Substitutions in a minibinder against a ClpX-type ZB domain-containing protein

The starting design is a 77-residue minibinder that rests its first and third helices on a ClpX-type ZB domain-containing protein from Victivallales, possibly a single domain of that protein. All structures and effects on binding here are computed, not measured.

Target sequence: MEKRICEACHTATEDTFLTVGERENVCLECATKMANEAKAENRELEITDENGDAWFLCTWCEELFPESELRKEADLGHLCDRCIAAIHSRGERLSLEY

Starting design: NSRRRELASRLRFLIRLFRSFGFPVDISEGLSDDDLIRSVENFVEAVGGRVLSSKNRPRRVIMKAMMRILAEIRAQQ

In silico complex, binder last:
């Protein structure tokens, strides 16, 4: 409905806003960049939404998702439904945690 | 021993998945767990740097997973 301004890039968007570490009001695009930068540097980075729910990168597509939308595979990490389907379409089955 | 068999089984799965993404993997099917582990170690040493530097994300993800399993196996020796 109303656009909000990302405090990292100063762009107005209607998309999801996240708290990235100590930085509040970060748009999804900037949060995704920050998460991938932290991953490349082996830094831990806490990302939460306005409800306090944790968000993580899907290991496969490197996009952010709330924890409730991810499944965990022991060796591949957090995976979103689209990436799970992609892996399964190649004829291999994942052992996913529920 | 049970842990070693489990880790070898996870390596077998990762090798199959790696092949499905088109990277040639010269590791025989049907190897014992010890022979498999040794073969994966040699494979990772030979091609790991090239795979980790590539733009193929699925291959990078799988390679990192194999490396983590091998590191765990070494820590138990």
């Amino acid at each position: 409905m109303e656009k909000r301004i990302c405090e990292a890039c100063h762009t107005a968007t209607e998309d999801t806003f996240l708290t990235v570490g100590e930085r509040e009001n970060v748009c999804l695009e900037c949060a995704t960049k920050m998460a991938n930068e932290a991953k490349a540097e082996n830094r831990e980075l806490e990302i939460t939404d306005e409800n306090g729910d944790a968000w993580f990168l899907c290991t496969w597509c490197e996009e952010l998702f709330p924890e409730s939308e991810l499944r965990k595979e022991a060796d591949l990490g957090h995976l979103c439904d689209r990436c799970i389907a992609a892996i399964h379409s190649r004829g291999e089955r994942l052992s996913l945690e529920y | 021993n049970s842990r070693r068999r489990e880790l070898a089984s996870r390596l077998r799965f990762l090798i199959r998945l790696f092949r499905s993404f088109g990277f040639p993997v010269d590791i025989s099917e049907g190897l014992s767990d010890d022979d498999l582990i040794r073969s994966v170690e040699n494979f990772v040493e030979a091609v790991g740097g090239r795979v980790l530097s590539s733009k193929n994300r699925p291959r990078r993800v799988i390679m990192k997973a194999m490396m983590r399993i091998l590191a765990e196996i070494r820590a138990q020796q």

On the binder's first helix, Arg10 and Arg16 form salt bridges with target Asp75 and Glu92 respectively. Phe13 lies along the target loop from Glu92 to Leu94, and Phe21 meets target Trp60 and Arg90. On the third helix, Arg57 pairs with target Glu62, while Pro58, Val61 and Ile62 gather around target Trp60, and Ala65, Arg68 and Ile69 meet target Asp75.

Round 1 puts histidine in place of binder Pro58, and the result is a predicted gain in binding over the starting design. Proline only leans on target Trp60, whereas histidine also hydrogen bonds to its backbone and side chain, which probably explains the gain. Neighbouring binder Arg57 now bonds to that backbone too. His58 is carried forward.

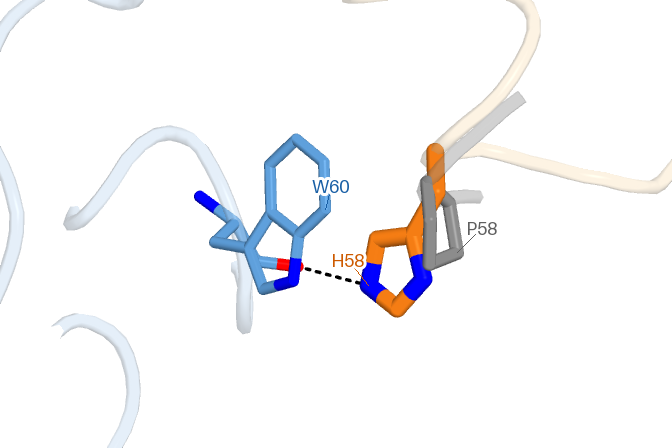
Histidine (new, orange) in place of binder Pro58 (old, gray), beside target Trp60 (blue). In every panel, a dashed line is a polar contact in that particular model; some don't hold up in repeat predictions, and the text doesn't count them.

In round 2, the binder takes alanine in place of Arg16, leucine in place of Phe21 and phenylalanine in place of Arg57, and its engagement with the target is likely impaired relative to the best design so far. Ala16 cannot form the salt bridge with target Glu92, Leu21 no longer reaches target Trp60, and Phe57 loses the bond to that residue's backbone. Any of these could be responsible.

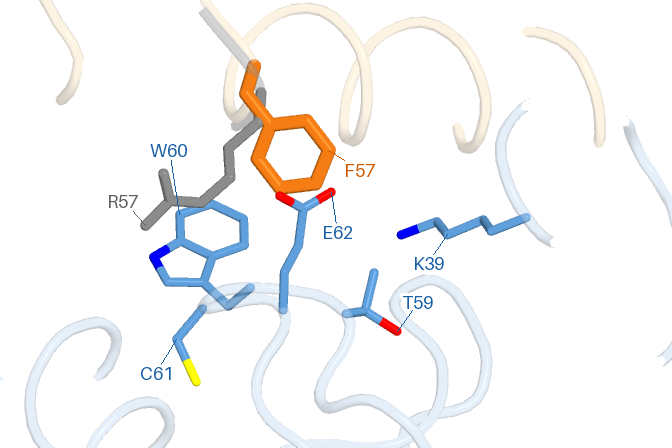
Phenylalanine in place of binder Arg57, near target Trp60, Cys61 and Glu62.

Round 3 brings methionine in place of His58 and tryptophan in place of Val61; predicted binding deteriorates sharply. Both original residues touch target Trp60, and the variant cannot be placed reliably. Lost hydrogen bonds and crowding by the large new ring are both possible causes.

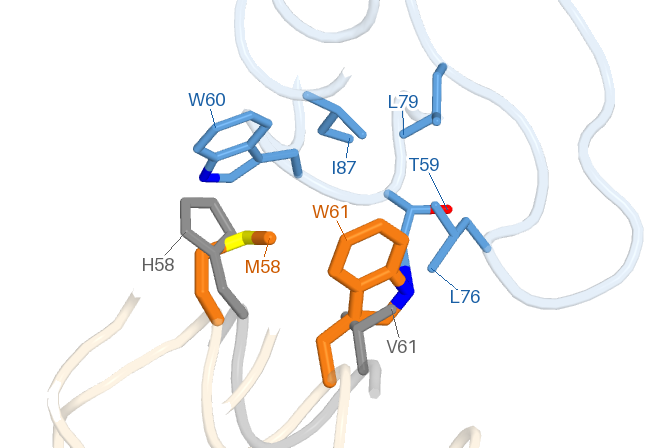
Methionine and tryptophan in place of binder His58 and Val61, near target Thr59, Trp60 and Leu76.

For round 4, with lysine in place of Arg10, proline in place of Arg16 and alanine in place of Arg57, modelled affinity falls steeply. The three arginines make polar contacts with target Asp75, Glu92 and Trp60 respectively, and proline may also distort the first helix. No dependable arrangement emerges to show which matters.

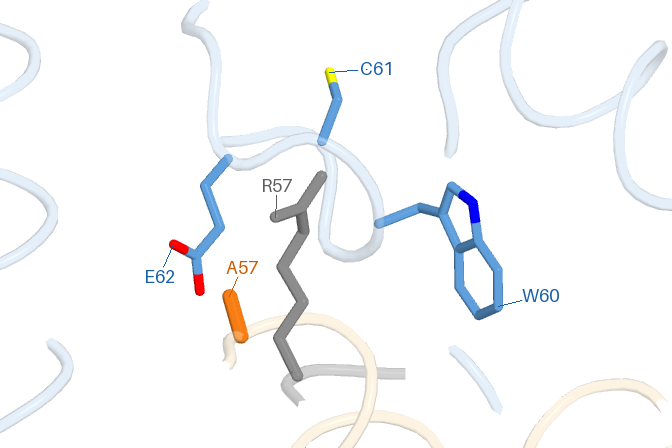
Alanine in place of binder Arg57, near target Trp60, Cys61 and Glu62.

In round 5, lysine in place of Arg10, tryptophan in place of His58 and tyrosine in place of Ile69 are expected to strongly disfavor complex formation. They alter two contacts with target Asp75 as well as the hydrogen-bonding partner of target Trp60. The larger rings may fit poorly, but the binder's position is too uncertain to tell.

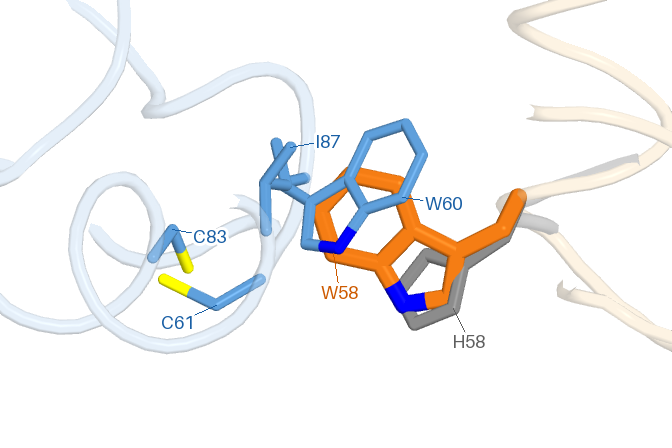
Tryptophan in place of binder His58, laid onto the earlier design's pose near target Trp60, Cys61, Cys83 and Ile87.

With asparagine in place of Phe13 in round 6, the predicted interaction suffers. Phenylalanine lies against target Arg93 and Leu94, while the shorter, polar asparagine only grazes target Glu92 and Arg93. It seems to give up the ring's packing and offer nothing in return.

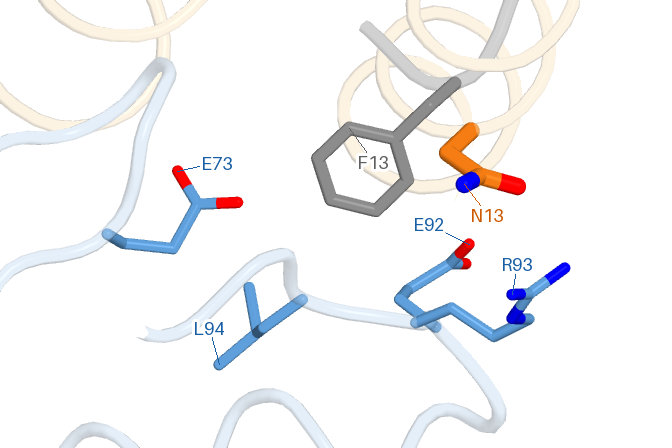
Asparagine in place of binder Phe13, near target Glu92, Arg93 and Leu94.

Round 7 examines valine in place of Phe13, alanine in place of Ser20 and proline in place of His58, and the result is a loss in computed binding. The variant lacks both the ring against target Arg93 and Leu94 and the histidine that bonds to target Trp60. Its own contacts are unresolved, so the cause stays open.

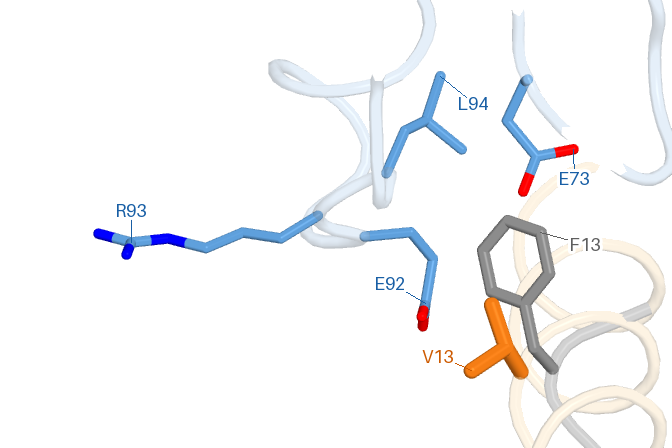
Valine in place of binder Phe13, near target Glu92, Arg93 and Leu94.

When the binder takes arginine in place of Phe13 in round 8, its engagement is predicted to weaken. Arginine forms salt bridges with target Glu73 and Asp75 and a hydrogen bond to target Ser95. However, the ring's packing goes, and binder Ile69 loses touch with target Asp75. Charge pairs exposed to water often contribute little, and these may not repay what is lost.

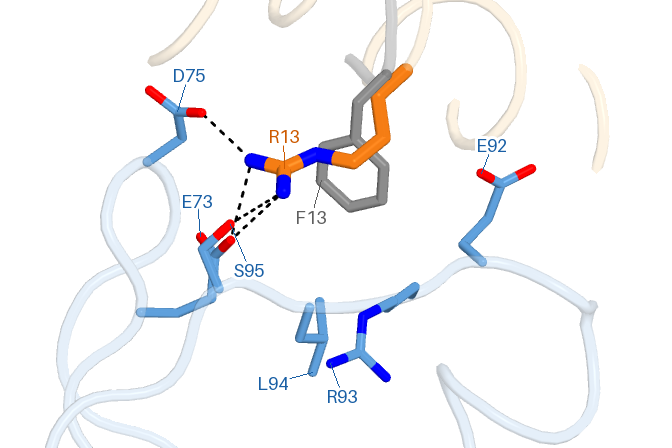
Arginine in place of binder Phe13, near target Glu73, Asp75 and Ser95.

Round 9 brings alanine in place of Ser20 and tyrosine in place of Phe21; predicted binding improves greatly. Position 20 bonds to target Arg90 through its backbone, which alanine preserves. Tyr21 keeps an aromatic ring against target Trp60 and Arg90 and adds hydrogen bonds to both. Binder Leu17 also gains contact with target Leu76, while binder Val61 leaves target Thr59. The tyrosine hydroxyl is a plausible cause, but neither substitution is tested alone. Both are carried forward.

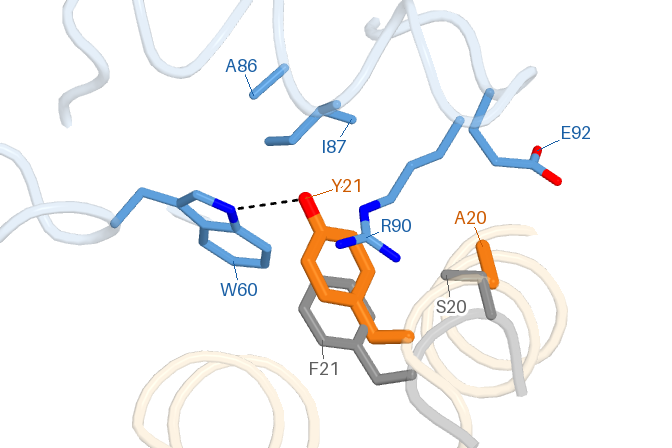
Alanine and tyrosine in place of binder Ser20 and Phe21, near target Trp60, Ile87 and Arg90.

For round 10, with histidine in place of Arg16, phenylalanine in place of Leu17 and isoleucine in place of Ala20, computed affinity falls far below that of the best design so far. The arginine paired with target Glu92 is gone, and bulk is added near target Leu76 and Arg90. Crowding is only a guess, since the modelled complex is unreliable.

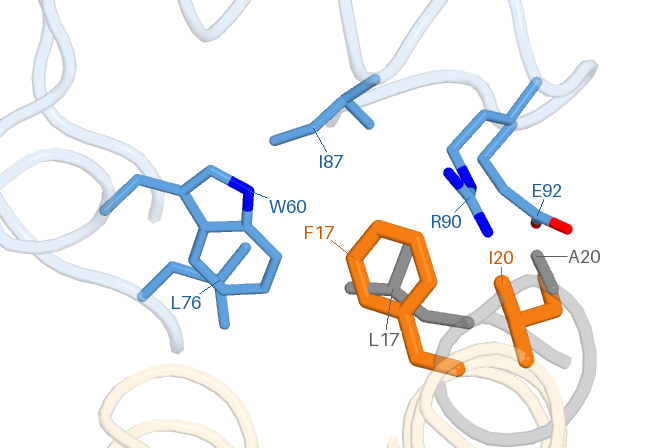
Phenylalanine and isoleucine in place of binder Leu17 and Ala20, near target Leu76, Arg90 and Glu92.

In round 11, glutamine in place of Phe13, methionine in place of Phe18 and leucine in place of Arg57 are predicted to favor complex formation. Gln13 trades ring packing for a hydrogen bond to the backbone of target Arg93. Leu57 stays against target Glu62 but gives up target Trp60 and Cys61, and position 18 has no lasting target contact before or after. The credit cannot be divided, and all three are carried forward.

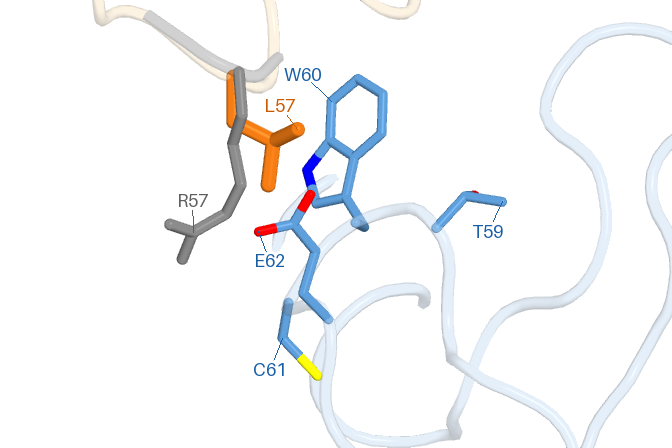
Leucine in place of binder Arg57, near target Trp60, Cys61 and Glu62.

With isoleucine in place of Tyr21 and serine in place of Ile62 in round 12, the modelled interaction suffers badly. Ile21 still touches target Trp60 but loses the hydrogen bond to it and the contact with target Arg90. Small, polar Ser62 leaves target Trp60 altogether. Loosening both helices' hold on this tryptophan probably explains the drop.

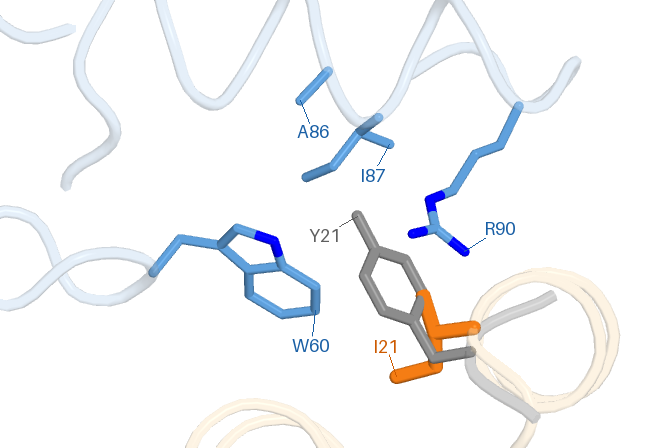
Isoleucine in place of binder Tyr21, near target Trp60, Ile87 and Arg90.

Round 13 examines glycine in place of Gln13, and the result is a predicted loss of binding. Without a side chain, the position loses its bond to target Arg93 and only brushes target Glu92. Binder Arg16 also stops packing against that glutamate, although binder Leu14 gains contact with target Asp75. Glycine may additionally loosen the helix.

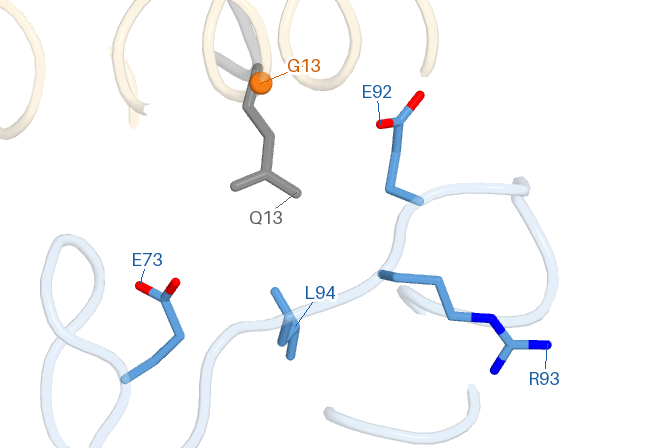
Glycine in place of binder Gln13, near target Glu92, Arg93 and Leu94.

When the binder takes asparagine in place of Gln13 in round 14, its engagement is expected to weaken. Again the bond to target Arg93 disappears, along with the packing of binder Arg16 against target Glu92. Asparagine carries the same amide on a chain one carbon shorter, which suggests that reach matters.

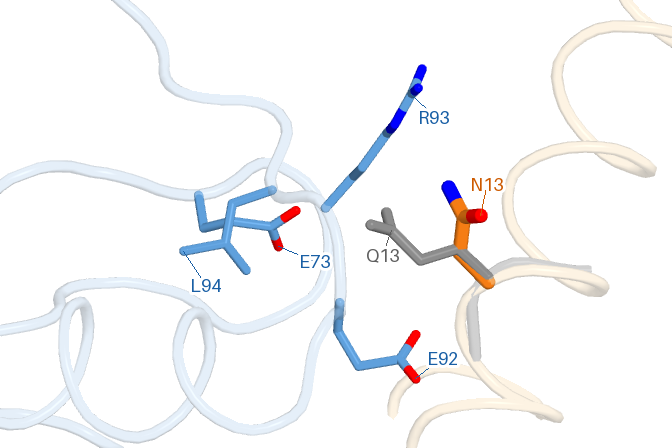
Asparagine in place of binder Gln13, near target Glu92, Arg93 and Leu94.

Round 15 brings tyrosine in place of Gln13 and valine in place of His58; predicted binding deteriorates sharply. Tyr13 loses the bond to target Arg93 and only skims target Ile87, while Val58 touches target Trp60 without hydrogen bonding. Binder Arg16 and Leu17 also lose their packing against target Glu92, so both helices may contribute to the loss.

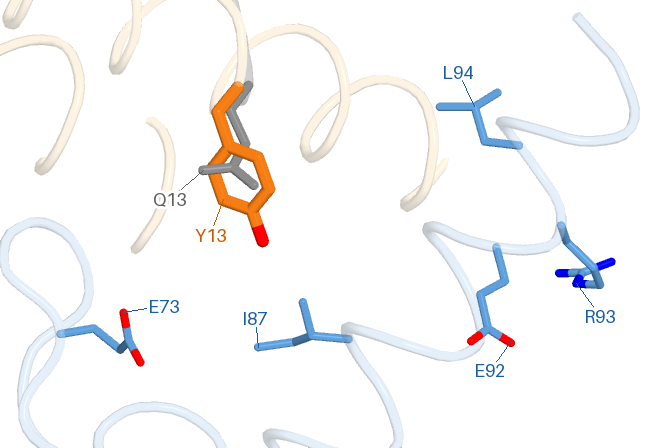
Tyrosine in place of binder Gln13, near target Ile87, Glu92 and Arg93.

For round 16, with threonine in place of Leu57, computed affinity falls. Threonine keeps the contact with target Glu62 and adds a hydrogen bond to it. Binder Arg60 gains a salt bridge to the same glutamate, and binder Val61 reaches target Leu76. These added contacts do not explain the result.

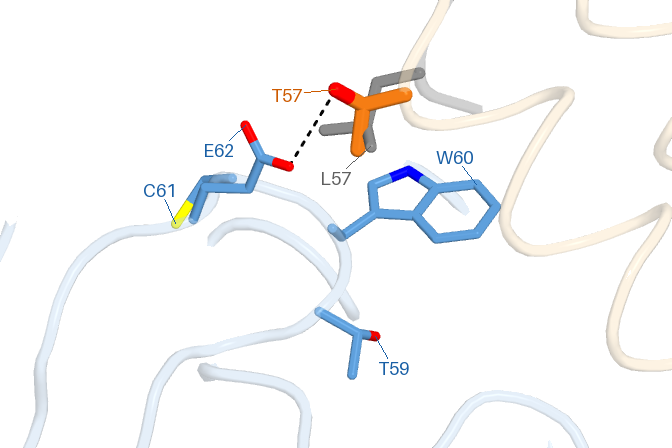
Threonine in place of binder Leu57, near target Trp60, Cys61 and Glu62.

The best design overall comes from round 11 and carries Gln13, Met18, Ala20, Tyr21, Leu57 and His58. Its interface is modelled with confidence, and it is predicted to bind far better than the starting design.

Final design: NSRRRELASRLRQLIRLMRAYGFPVDISEGLSDDDLIRSVENFVEAVGGRVLSSKNLHRRVIMKAMMRILAEIRAQQ

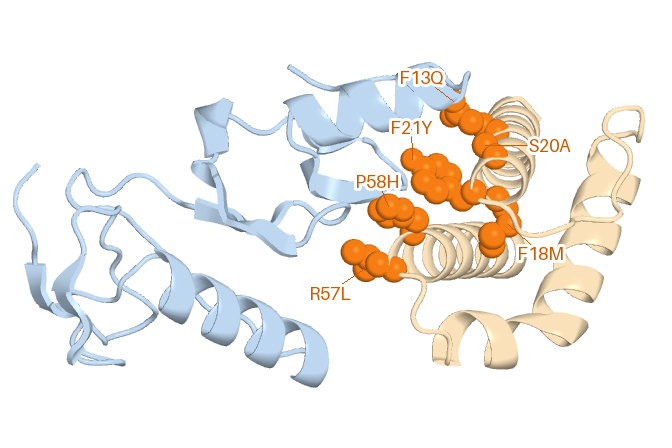
The final complex, with the target in pale blue, the binder in pale orange and side chains that differ from the start as orange spheres.

The predictions favor a binder that surrounds target Trp60 with rings that both pack and hydrogen bond, histidine at position 58 and tyrosine at 21, supported by aliphatic Val61 and Ile62. At binder position 13 they favor glutamine, long enough to reach the backbone of target Arg93, and at 57 leucine over threonine. The favored design also keeps Arg10 and Arg16 paired with target Asp75 and Glu92, Leu17 against target Leu76, a small residue at 20, and Ala65, Arg68 and Ile69 around target Asp75.

The predictions disfavor short side chains or arginine at binder position 13. From combined substitutions only, they also argue against replacing His58 or Arg16, removing the ring at 21, or adding bulk at 17, 20, 61 or 69. Extra salt bridges and hydrogen bonds do not by themselves ensure better predicted binding.